Researcher: The target is an EVE domain-containing protein from Eubacteriales, possibly just one domain of it: MTSWVIPCNEKYYNHRDAFANLEYIDWRQSTNVEIGDEVYIYVGQSVGAILYKCNVINVDMNTCSDNDMEYNINGQLSTVGRYMRLKLVQSFEDGKFPRKALLENGLKTVQGPTKATEQLIAYLEQ

The starting design is a 72-residue minibinder: GDDLFPNPFEKKLVAEFKKAKTKREVAEAFVEFKKKHGLPLDDDVDLDDLAENFAENSDFFFKENGIDFLKL

Modelled complex:
Amino acid sequence: MTSWVIPCNEKYYNHRDAFANLEYIDWRQSTNVEIGDEVYIYVGQSVGAILYKCNVINVDMNTCSDNDMEYNINGQLSTVGRYMRLKLVQSFEDGKFPRKALLENGLKTVQGPTKATEQLIAYLEQ
Amino acid sequence: GDDLFPNPFEKKLVAEFKKAKTKREVAEAFVEFKKKHGLPLDDDVDLDDLAENFAENSDFFFKENGIDFLKL
Repeated sequence: MTSWVIPCNEKYYNHRDAFANLEYIDWRQSTNVEIGDEVYIYVGQSVGAILYKCNVINVDMNTCSDNDMEYNINGQLSTVGRYMRLKLVQSFEDGKFPRKALLENGLKTVQGPTKATEQLIAYLEQ
Repeated sequence: GDDLFPNPFEKKLVAEFKKAKTKREVAEAFVEFKKKHGLPLDDDVDLDDLAENFAENSDFFFKENGIDFLKL
């Protein structure tokens, strides 16, 4: 099992409504993520924090659901590539896991998917 | 959602990546593309750390787009 931190660009994805309304969240997959992995979603810009903990329940999907596409802002998903399916485990308040604290506790970058260190996982699980 | 780059920009970004000759130049292209298009970018991005993160975690993205990132 691997834990990932994956960025969300709030200008291009309505994460608050998607995670509030969808049973499953389909996310573009650029990594070797596996079923049973954990994903923490970091929302950048105005939030600057990890807001969601998810489990990976499917991988290597060729499409995302039509319902998830409704939450994309100003974009059409490429038909080339892969998608993973996420199930929300827990939402966090905006101030709980801010970027500064994440960097102090082992996060290296939020510019793309990255594996969470043991130090970062321990911090997120408190 | 998108785990590396917003979907509307992906093809244009890949075209810029194909001009790069090193892992660091791919990271530079990524950052410069974000600046050009007004996309969110963290302060003080370390290009070598970004390139290493691409090597460790984004190989599938590059391979699917015809870029042999690990050989750069």

Where do they meet?

Modeller: The binder's opening loop lies by the target's Tyr12, Arg28 and Ser30, a middle loop reaches Arg99 and Gln111, and the third helix runs past Thr109, Trp4 and Arg82. All structures and outcomes here are computed, not measured. Each candidate is compared with the baseline, the best design so far.

Researcher: Take Asp3Arg, Asn7Glu and Asp59Leu. Binder Asp3 hydrogen-bonds to target Ser30 beside Arg28, Asn7 bonds to the backbone of target Gln76 and Ser78, and Asp59 has no steady partner. How is the predicted interaction altered?

Modeller: It is diminished, and no reliable pose emerges. Arginine near target Arg28 could be repelled, but the changes can't be separated.

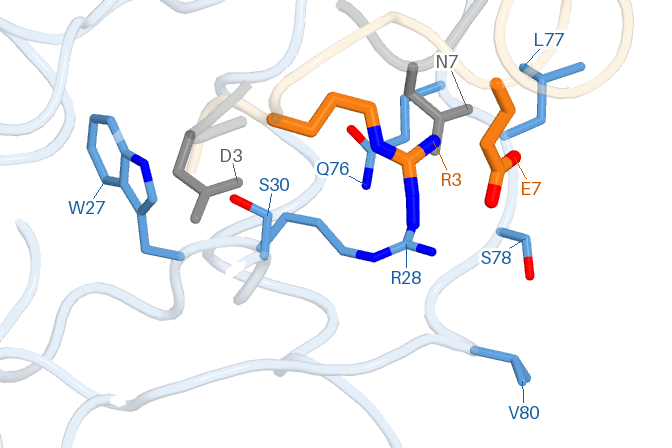
Asp3Arg and Asn7Glu near target Arg28, Ser30 and Gln76, with old side chains gray, new ones orange and target residues blue. Here and below, any dashes link polar atoms that lie close in one sampled model; the discussion ignores those that don't recur across predictions.

Researcher: Consider Gly1Tyr with Asn57Leu. Binder Gly1 forms backbone hydrogen bonds with target Asp26 and Arg28, and Asn57 rests against target Trp4. Is predicted affinity enhanced over the baseline?

Modeller: No, diminished. The binder's placement is too uncertain to read contacts from. Tyrosine may hinder the backbone pairing, though leucine could also be responsible.

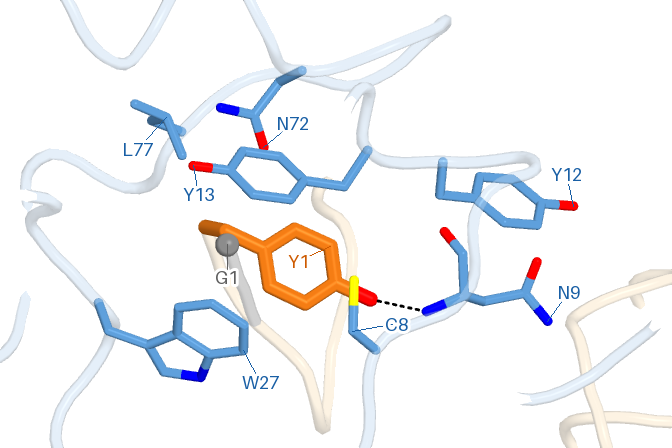
Gly1Tyr with target Tyr13, Trp27 and Asn72.

Researcher: In the middle loop, binder Asp42 forms a salt bridge with target Arg99 and a hydrogen bond with Gln111. Does Asp42Glu make the binder less effective in the prediction?

Modeller: No, more effective, and this becomes the baseline. Glutamate keeps the salt bridge, trades the Gln111 bond for one to target Tyr42, and packs against that tyrosine and Val110. Its extra methylene probably adds reach while preserving the charge.

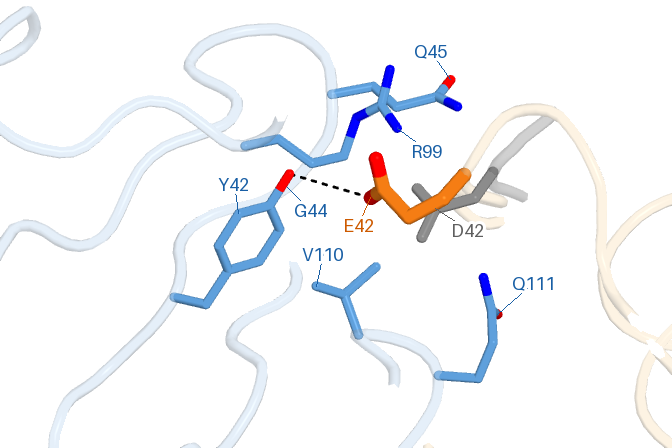
Asp42Glu with target Tyr42, Arg99 and Val110.

Researcher: Binder Glu10, in the first helix, pairs with target Arg28, as Glu42 does with Arg99. What do Glu10Asn and Glu42Ile do to the modelled interaction?

Modeller: They weaken it. Asn10 hardly reaches Arg28, while Ile42 sits against target Pro7, Tyr42 and Val110. Both salt bridges are gone, which plausibly outweighs the hydrophobic contact.

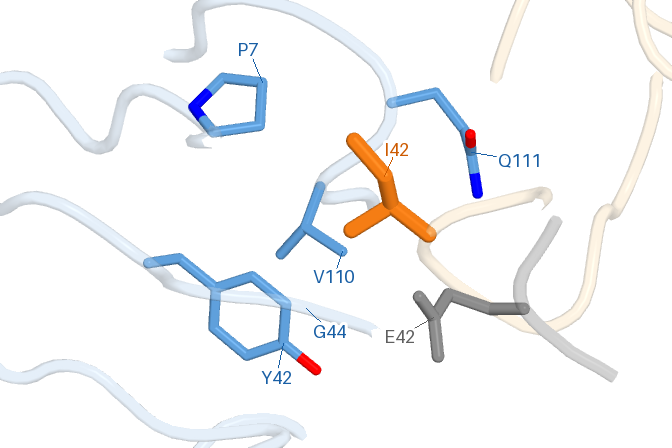
Glu42Ile near target Pro7, Tyr42 and Val110, with the old binder overlaid on the new pose.

Researcher: Binder Asp2 touches target Arg28, and its backbone bonds to Trp27. Does the Asp2Tyr variant show higher predicted affinity?

Modeller: No, comparable, so the baseline stands. Tyrosine keeps the backbone bond and lies against target Asn72 and Leu77 instead of Arg28. The gain and loss may cancel.

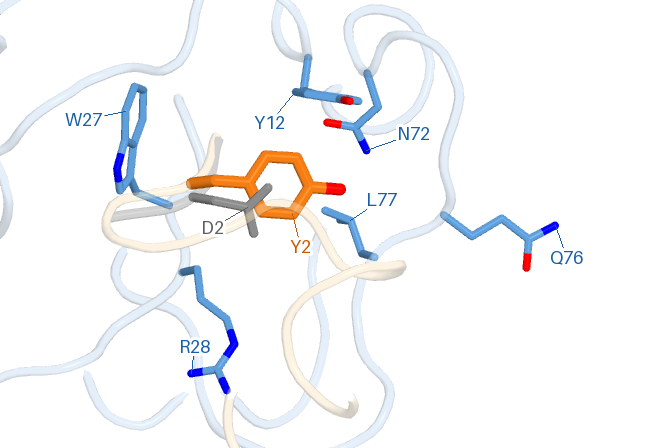
Asp2Tyr with target Trp27, Asn72 and Leu77.

Researcher: In the third helix, Asn53 hydrogen-bonds to target Thr114 and the Pro113 backbone, Phe60 leans on target Arg82, and Glu64 forms a salt bridge with it. Are Asn53Asp, Phe60Ile and Glu64Gln expected to make binding less effective?

Modeller: Yes, less effective. Ile60 contacts target Asn32 and Arg82, but Asp53 and Gln64 only graze their partners. Aspartate cannot donate hydrogen bonds as asparagine does, and glutamine lacks the charge, so either could contribute.

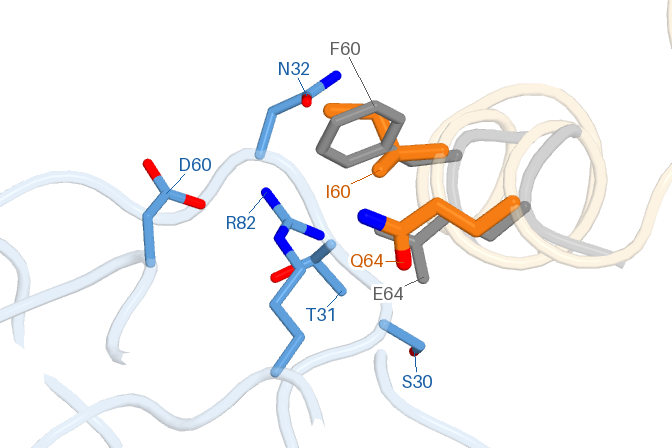
Phe60Ile and Glu64Gln with target Asn32 and Arg82.

Researcher: Binder Asn7 now only brushes target Arg28 and the Gln76 loop, while Asn53 has its bonds to Pro113 and Thr114. How do Asn7Val and Asn53Arg affect the computed interaction?

Modeller: It is greatly diminished. Val7 meets target Leu77 and Ser78, but Arg53 loses the hydrogen bonds and approaches target Lys108. Repulsion between those positive charges is a likely contributor, though it isn't isolated.

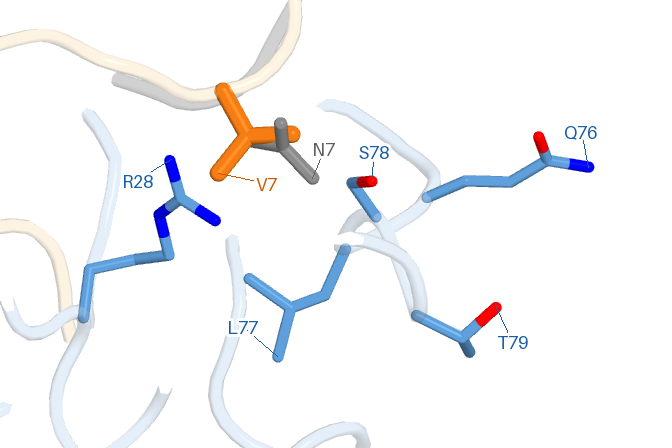
Asn7Val with target Gln76, Leu77 and Ser78.

Researcher: Binder Pro6 sits against target Asn9 and Tyr12, Phe60 against Arg82, and Phe61 against Ser30. Do Pro6His, Phe60Ala and Phe61Tyr raise predicted affinity?

Modeller: Yes, and all three carry forward. His6 turns to target Arg28 and Ser30, Ala60 makes little contact, and Tyr61 stays on Ser30. Binder Asp2 switches its backbone bond from target Trp27 to Asn9, and binder Leu4 gains target Pro7. Removing proline's constraint may let the loop resettle, but the credit belongs to the set.

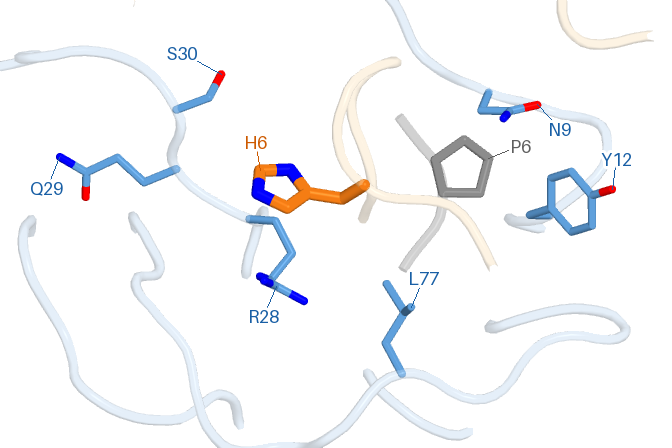
Pro6His with target Asn9, Tyr12, Arg28 and Ser30.

Researcher: Binder Leu4 now nestles against target Pro7, Asn9 and Gln111. Does Leu4Phe make predicted binding less effective?

Modeller: Yes, less effective. The ring keeps those partners and adds target Cys8 and Val110, while binder Asn53 loses some contact with target Thr114. The contacts don't clearly explain the decline.

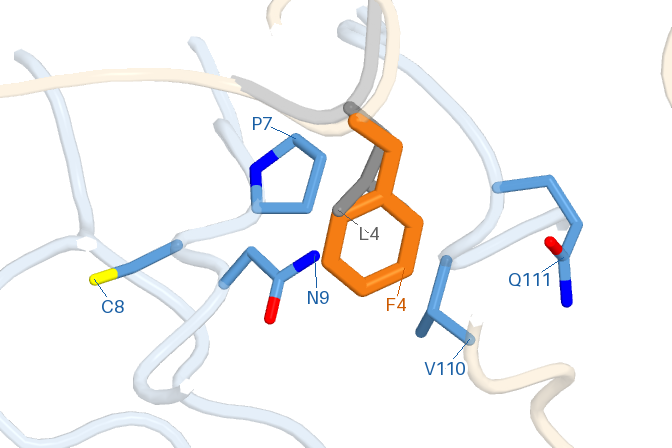
Leu4Phe with target Pro7, Cys8, Asn9, Val110 and Gln111.

Researcher: Tyr61, in the binder's third helix, lies on target Ser30. What does Tyr61Asn do to the modelled interaction?

Modeller: It diminishes it. Asparagine still touches Ser30, but binder Asp2 and Leu4 lose their contacts with target Asn9 and Pro7, respectively. The large ring may help hold the opening loop in place.

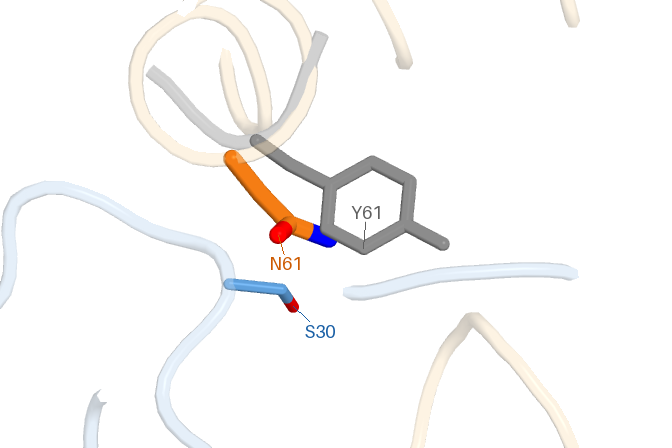
Tyr61Asn beside target Ser30.

Researcher: Binder Gly1 bonds through its backbone to target Asp26, Arg28 and now Asp68. Does Gly1Val enhance predicted affinity?

Modeller: No, it is far lower. Valine loses those bonds and merely skims the surface, and binder Leu4 leaves target Pro7 and Asn9. Glycine's smallness and flexibility probably permit this backbone fit, consistent with the earlier Gly1Tyr candidate.

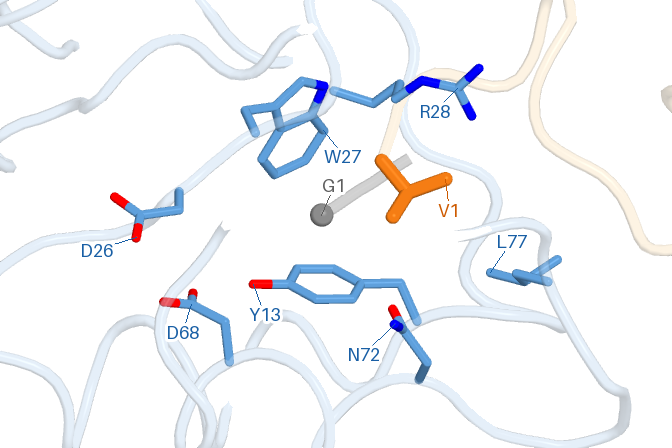
Gly1Val with target Asp26, Trp27, Arg28 and Asp68.

Researcher: Take binder Leu4 again, against target Pro7, Asn9 and Gln111. Is Leu4Tyr expected to be less effective?

Modeller: No, more effective, and it becomes the baseline. Tyrosine keeps the same partners, while binder Asp3 gains target Pro7 and the His37 backbone bonds to target Lys11. Since phenylalanine fares worse, a ring alone isn't enough. The hydroxyl may suit these partly polar surroundings, although no hydrogen bond from it appears.

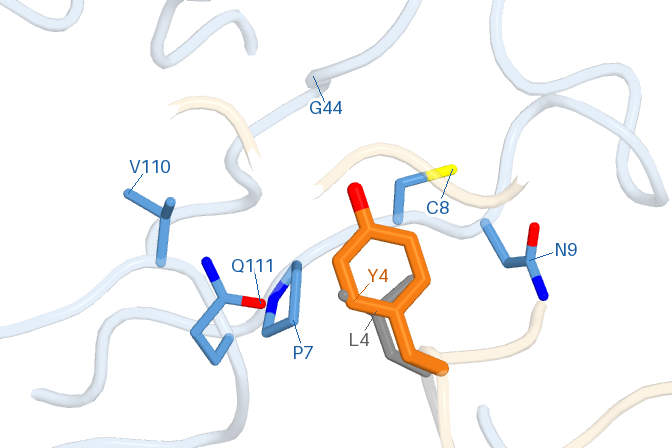
Leu4Tyr with target Pro7, Asn9 and Gln111.

Researcher: With binder Tyr61 still on target Ser30, how does Tyr61His alter the predicted interaction?

Modeller: It is weakened. Histidine keeps that contact, but the binder's backbone bonds from Asp2 to target Asn9 and from His37 to target Lys11 disappear. As with asparagine, a smaller side chain may support the pose less well.

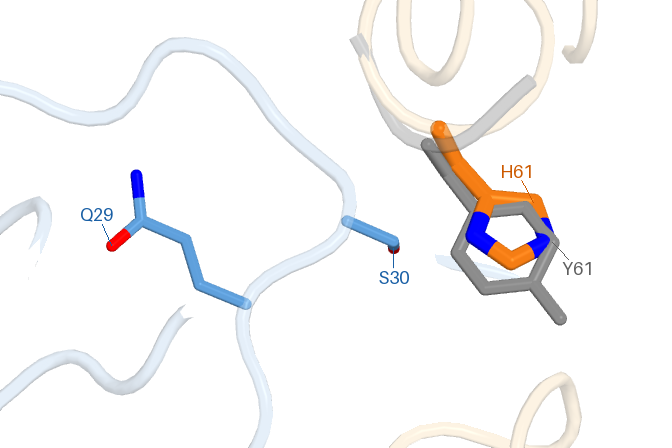
Tyr61His beside target Gln29 and Ser30.

Researcher: The backbones of binder Asp2 and Leu41 bond to target Asn9 and Gln111, respectively. Does Asp2Tyr with Leu41Ile show enhanced predicted affinity?

Modeller: Yes, enhanced, and both are kept. Tyr2 retains the Asn9 bond, lies among target Tyr13, Arg28, Asn72 and Leu77, and hydrogen-bonds to Asn72. Ile41 scarcely meets Gln111. Asp2Tyr alone made no clear difference earlier, so the resettled loop may now suit it, or Ile41 may help indirectly.

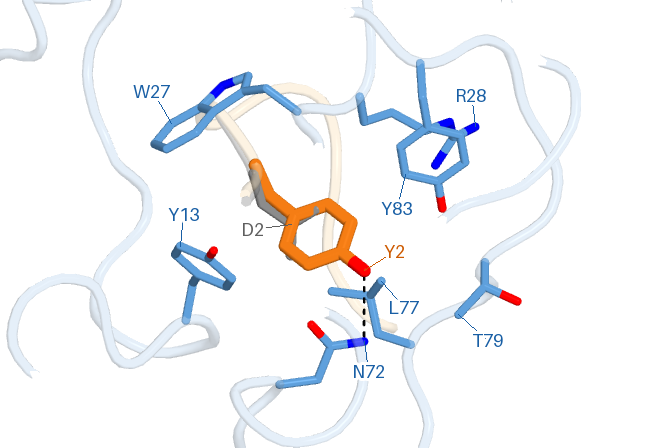
Asp2Tyr with target Tyr13, Arg28, Asn72 and Leu77.

Researcher: Gly38, in a binder loop, just grazes target Lys11 and Gln45. Does Gly38Gln make the binder less effective in the prediction?

Modeller: No, about equally effective, and it isn't adopted. Glutamine also makes only glancing contact with Lys11, suggesting a peripheral position.

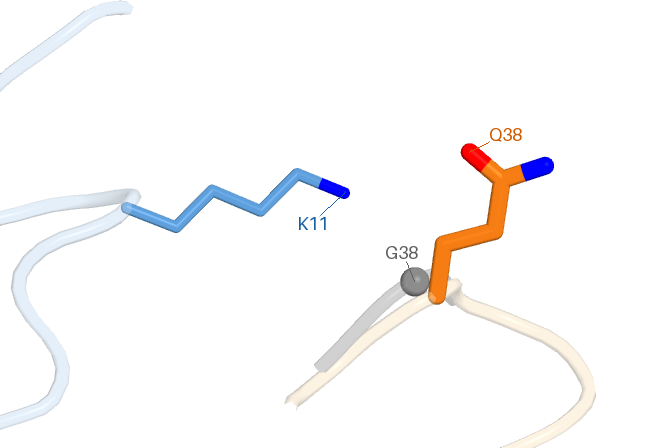
Gly38Gln near target Lys11.

Researcher: And how does Gly38Ser, at that same lightly touching glycine, alter the computed interaction?

Modeller: It leaves it essentially unaltered, so glycine stays. Serine hardly engages target Lys11 either, and seems to have little to gain here.

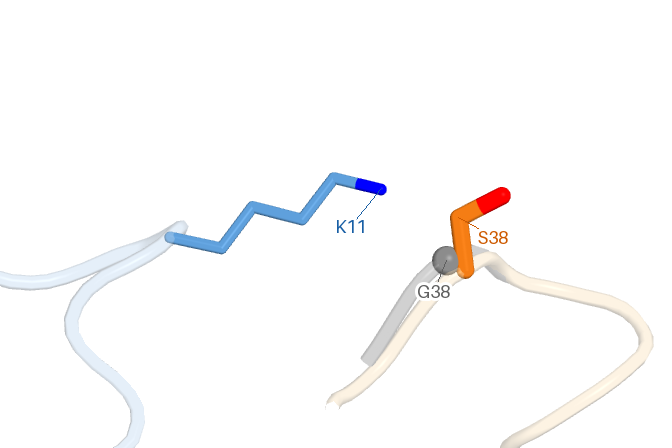
Gly38Ser near target Lys11.

Researcher: Binder Asn53 touches target Thr109 and bonds to Pro113 and Thr114. Does Asn53Tyr improve predicted affinity?

Modeller: No, it is diminished. Tyrosine covers those residues and bonds to the backbone of target Gly112 and Pro113, but the Thr114 bond goes, as do binder contacts with target Lys11 and Tyr12. Its bulk may shift the binder, costing contacts elsewhere.

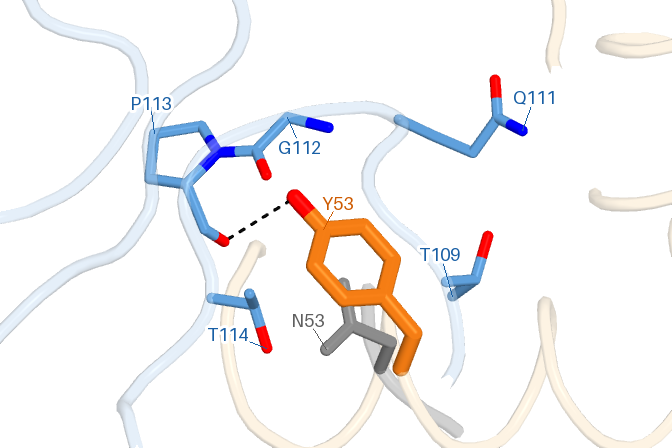
Asn53Tyr with target Thr109, Gly112, Pro113 and Thr114.

Researcher: Binder Pro40 rests on target Gln45, Glu42 pairs with Arg99 beside Val110, and Asn57 touches Trp4. Do Pro40Ser, Glu42Trp and Asn57Glu make predicted binding less effective?

Modeller: Yes, less effective. Trp42 spreads over target Tyr42, Arg99, Leu103, Thr109 and Val110, and Glu57 gains a salt bridge with target Lys115. However, Ser40 nearly loses Gln45, and binder Tyr2 leaves target Asn72. Losing the charge at binder position 42 may matter, as in the isoleucine candidate, though neither isolates it.

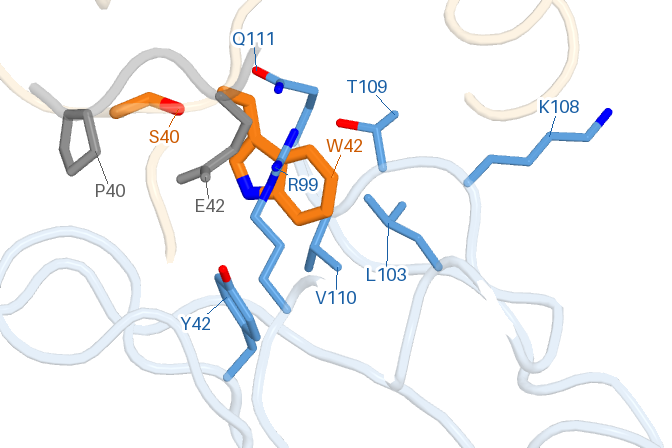
Glu42Trp and Pro40Ser with target Tyr42, Arg99, Leu103 and Val110.

Researcher: Which design is best overall?

Modeller: The one carrying Asp2Tyr, Leu4Tyr, Pro6His, Leu41Ile, Asp42Glu, Phe60Ala and Phe61Tyr. It has a confident modelled interface and is predicted to bind far better than the start: GYDYFHNPFEKKLVAEFKKAKTKREVAEAFVEFKKKHGLPIEDDVDLDDLAENFAENSDAYFKENGIDFLKL

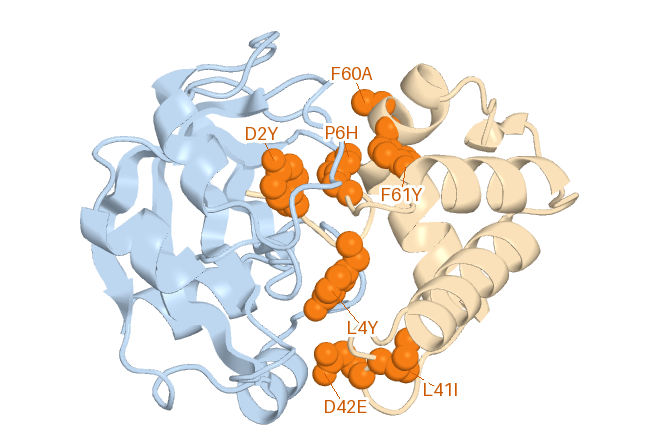
The final complex, with the target pale blue, the binder pale orange and side chains that differ from the start as orange spheres.

Researcher: What does this target want from a binder?

Modeller: The predictions favor a closely fitted opening loop. Gly1 pairs with the backbone of target Asp26 and Arg28, Tyr2 lies by target Asn72 and Leu77, and Tyr4 covers target Pro7 and Asn9. Tyr2 and His6, which meets target Arg28, are supported only in combination with other changes.

They also favor acids facing the target's arginines: Glu42 at Arg99, where it outperforms aspartate, and, less directly tested, Glu10 at Arg28 and Glu64 at Arg82. In the third helix, they prefer the compact amide of Asn53 by target Pro113 and Thr114, and the large ring of Tyr61 by target Ser30. Binder position 38 tolerates glutamine or serine.

They disfavor bulk at binder position 1, phenylalanine at 4, smaller polar residues at 61, and probably positive charge near target Lys108 or a hydrophobic replacement for Glu42. Extra local contact is no guarantee of better predicted binding, especially when contacts elsewhere are lost.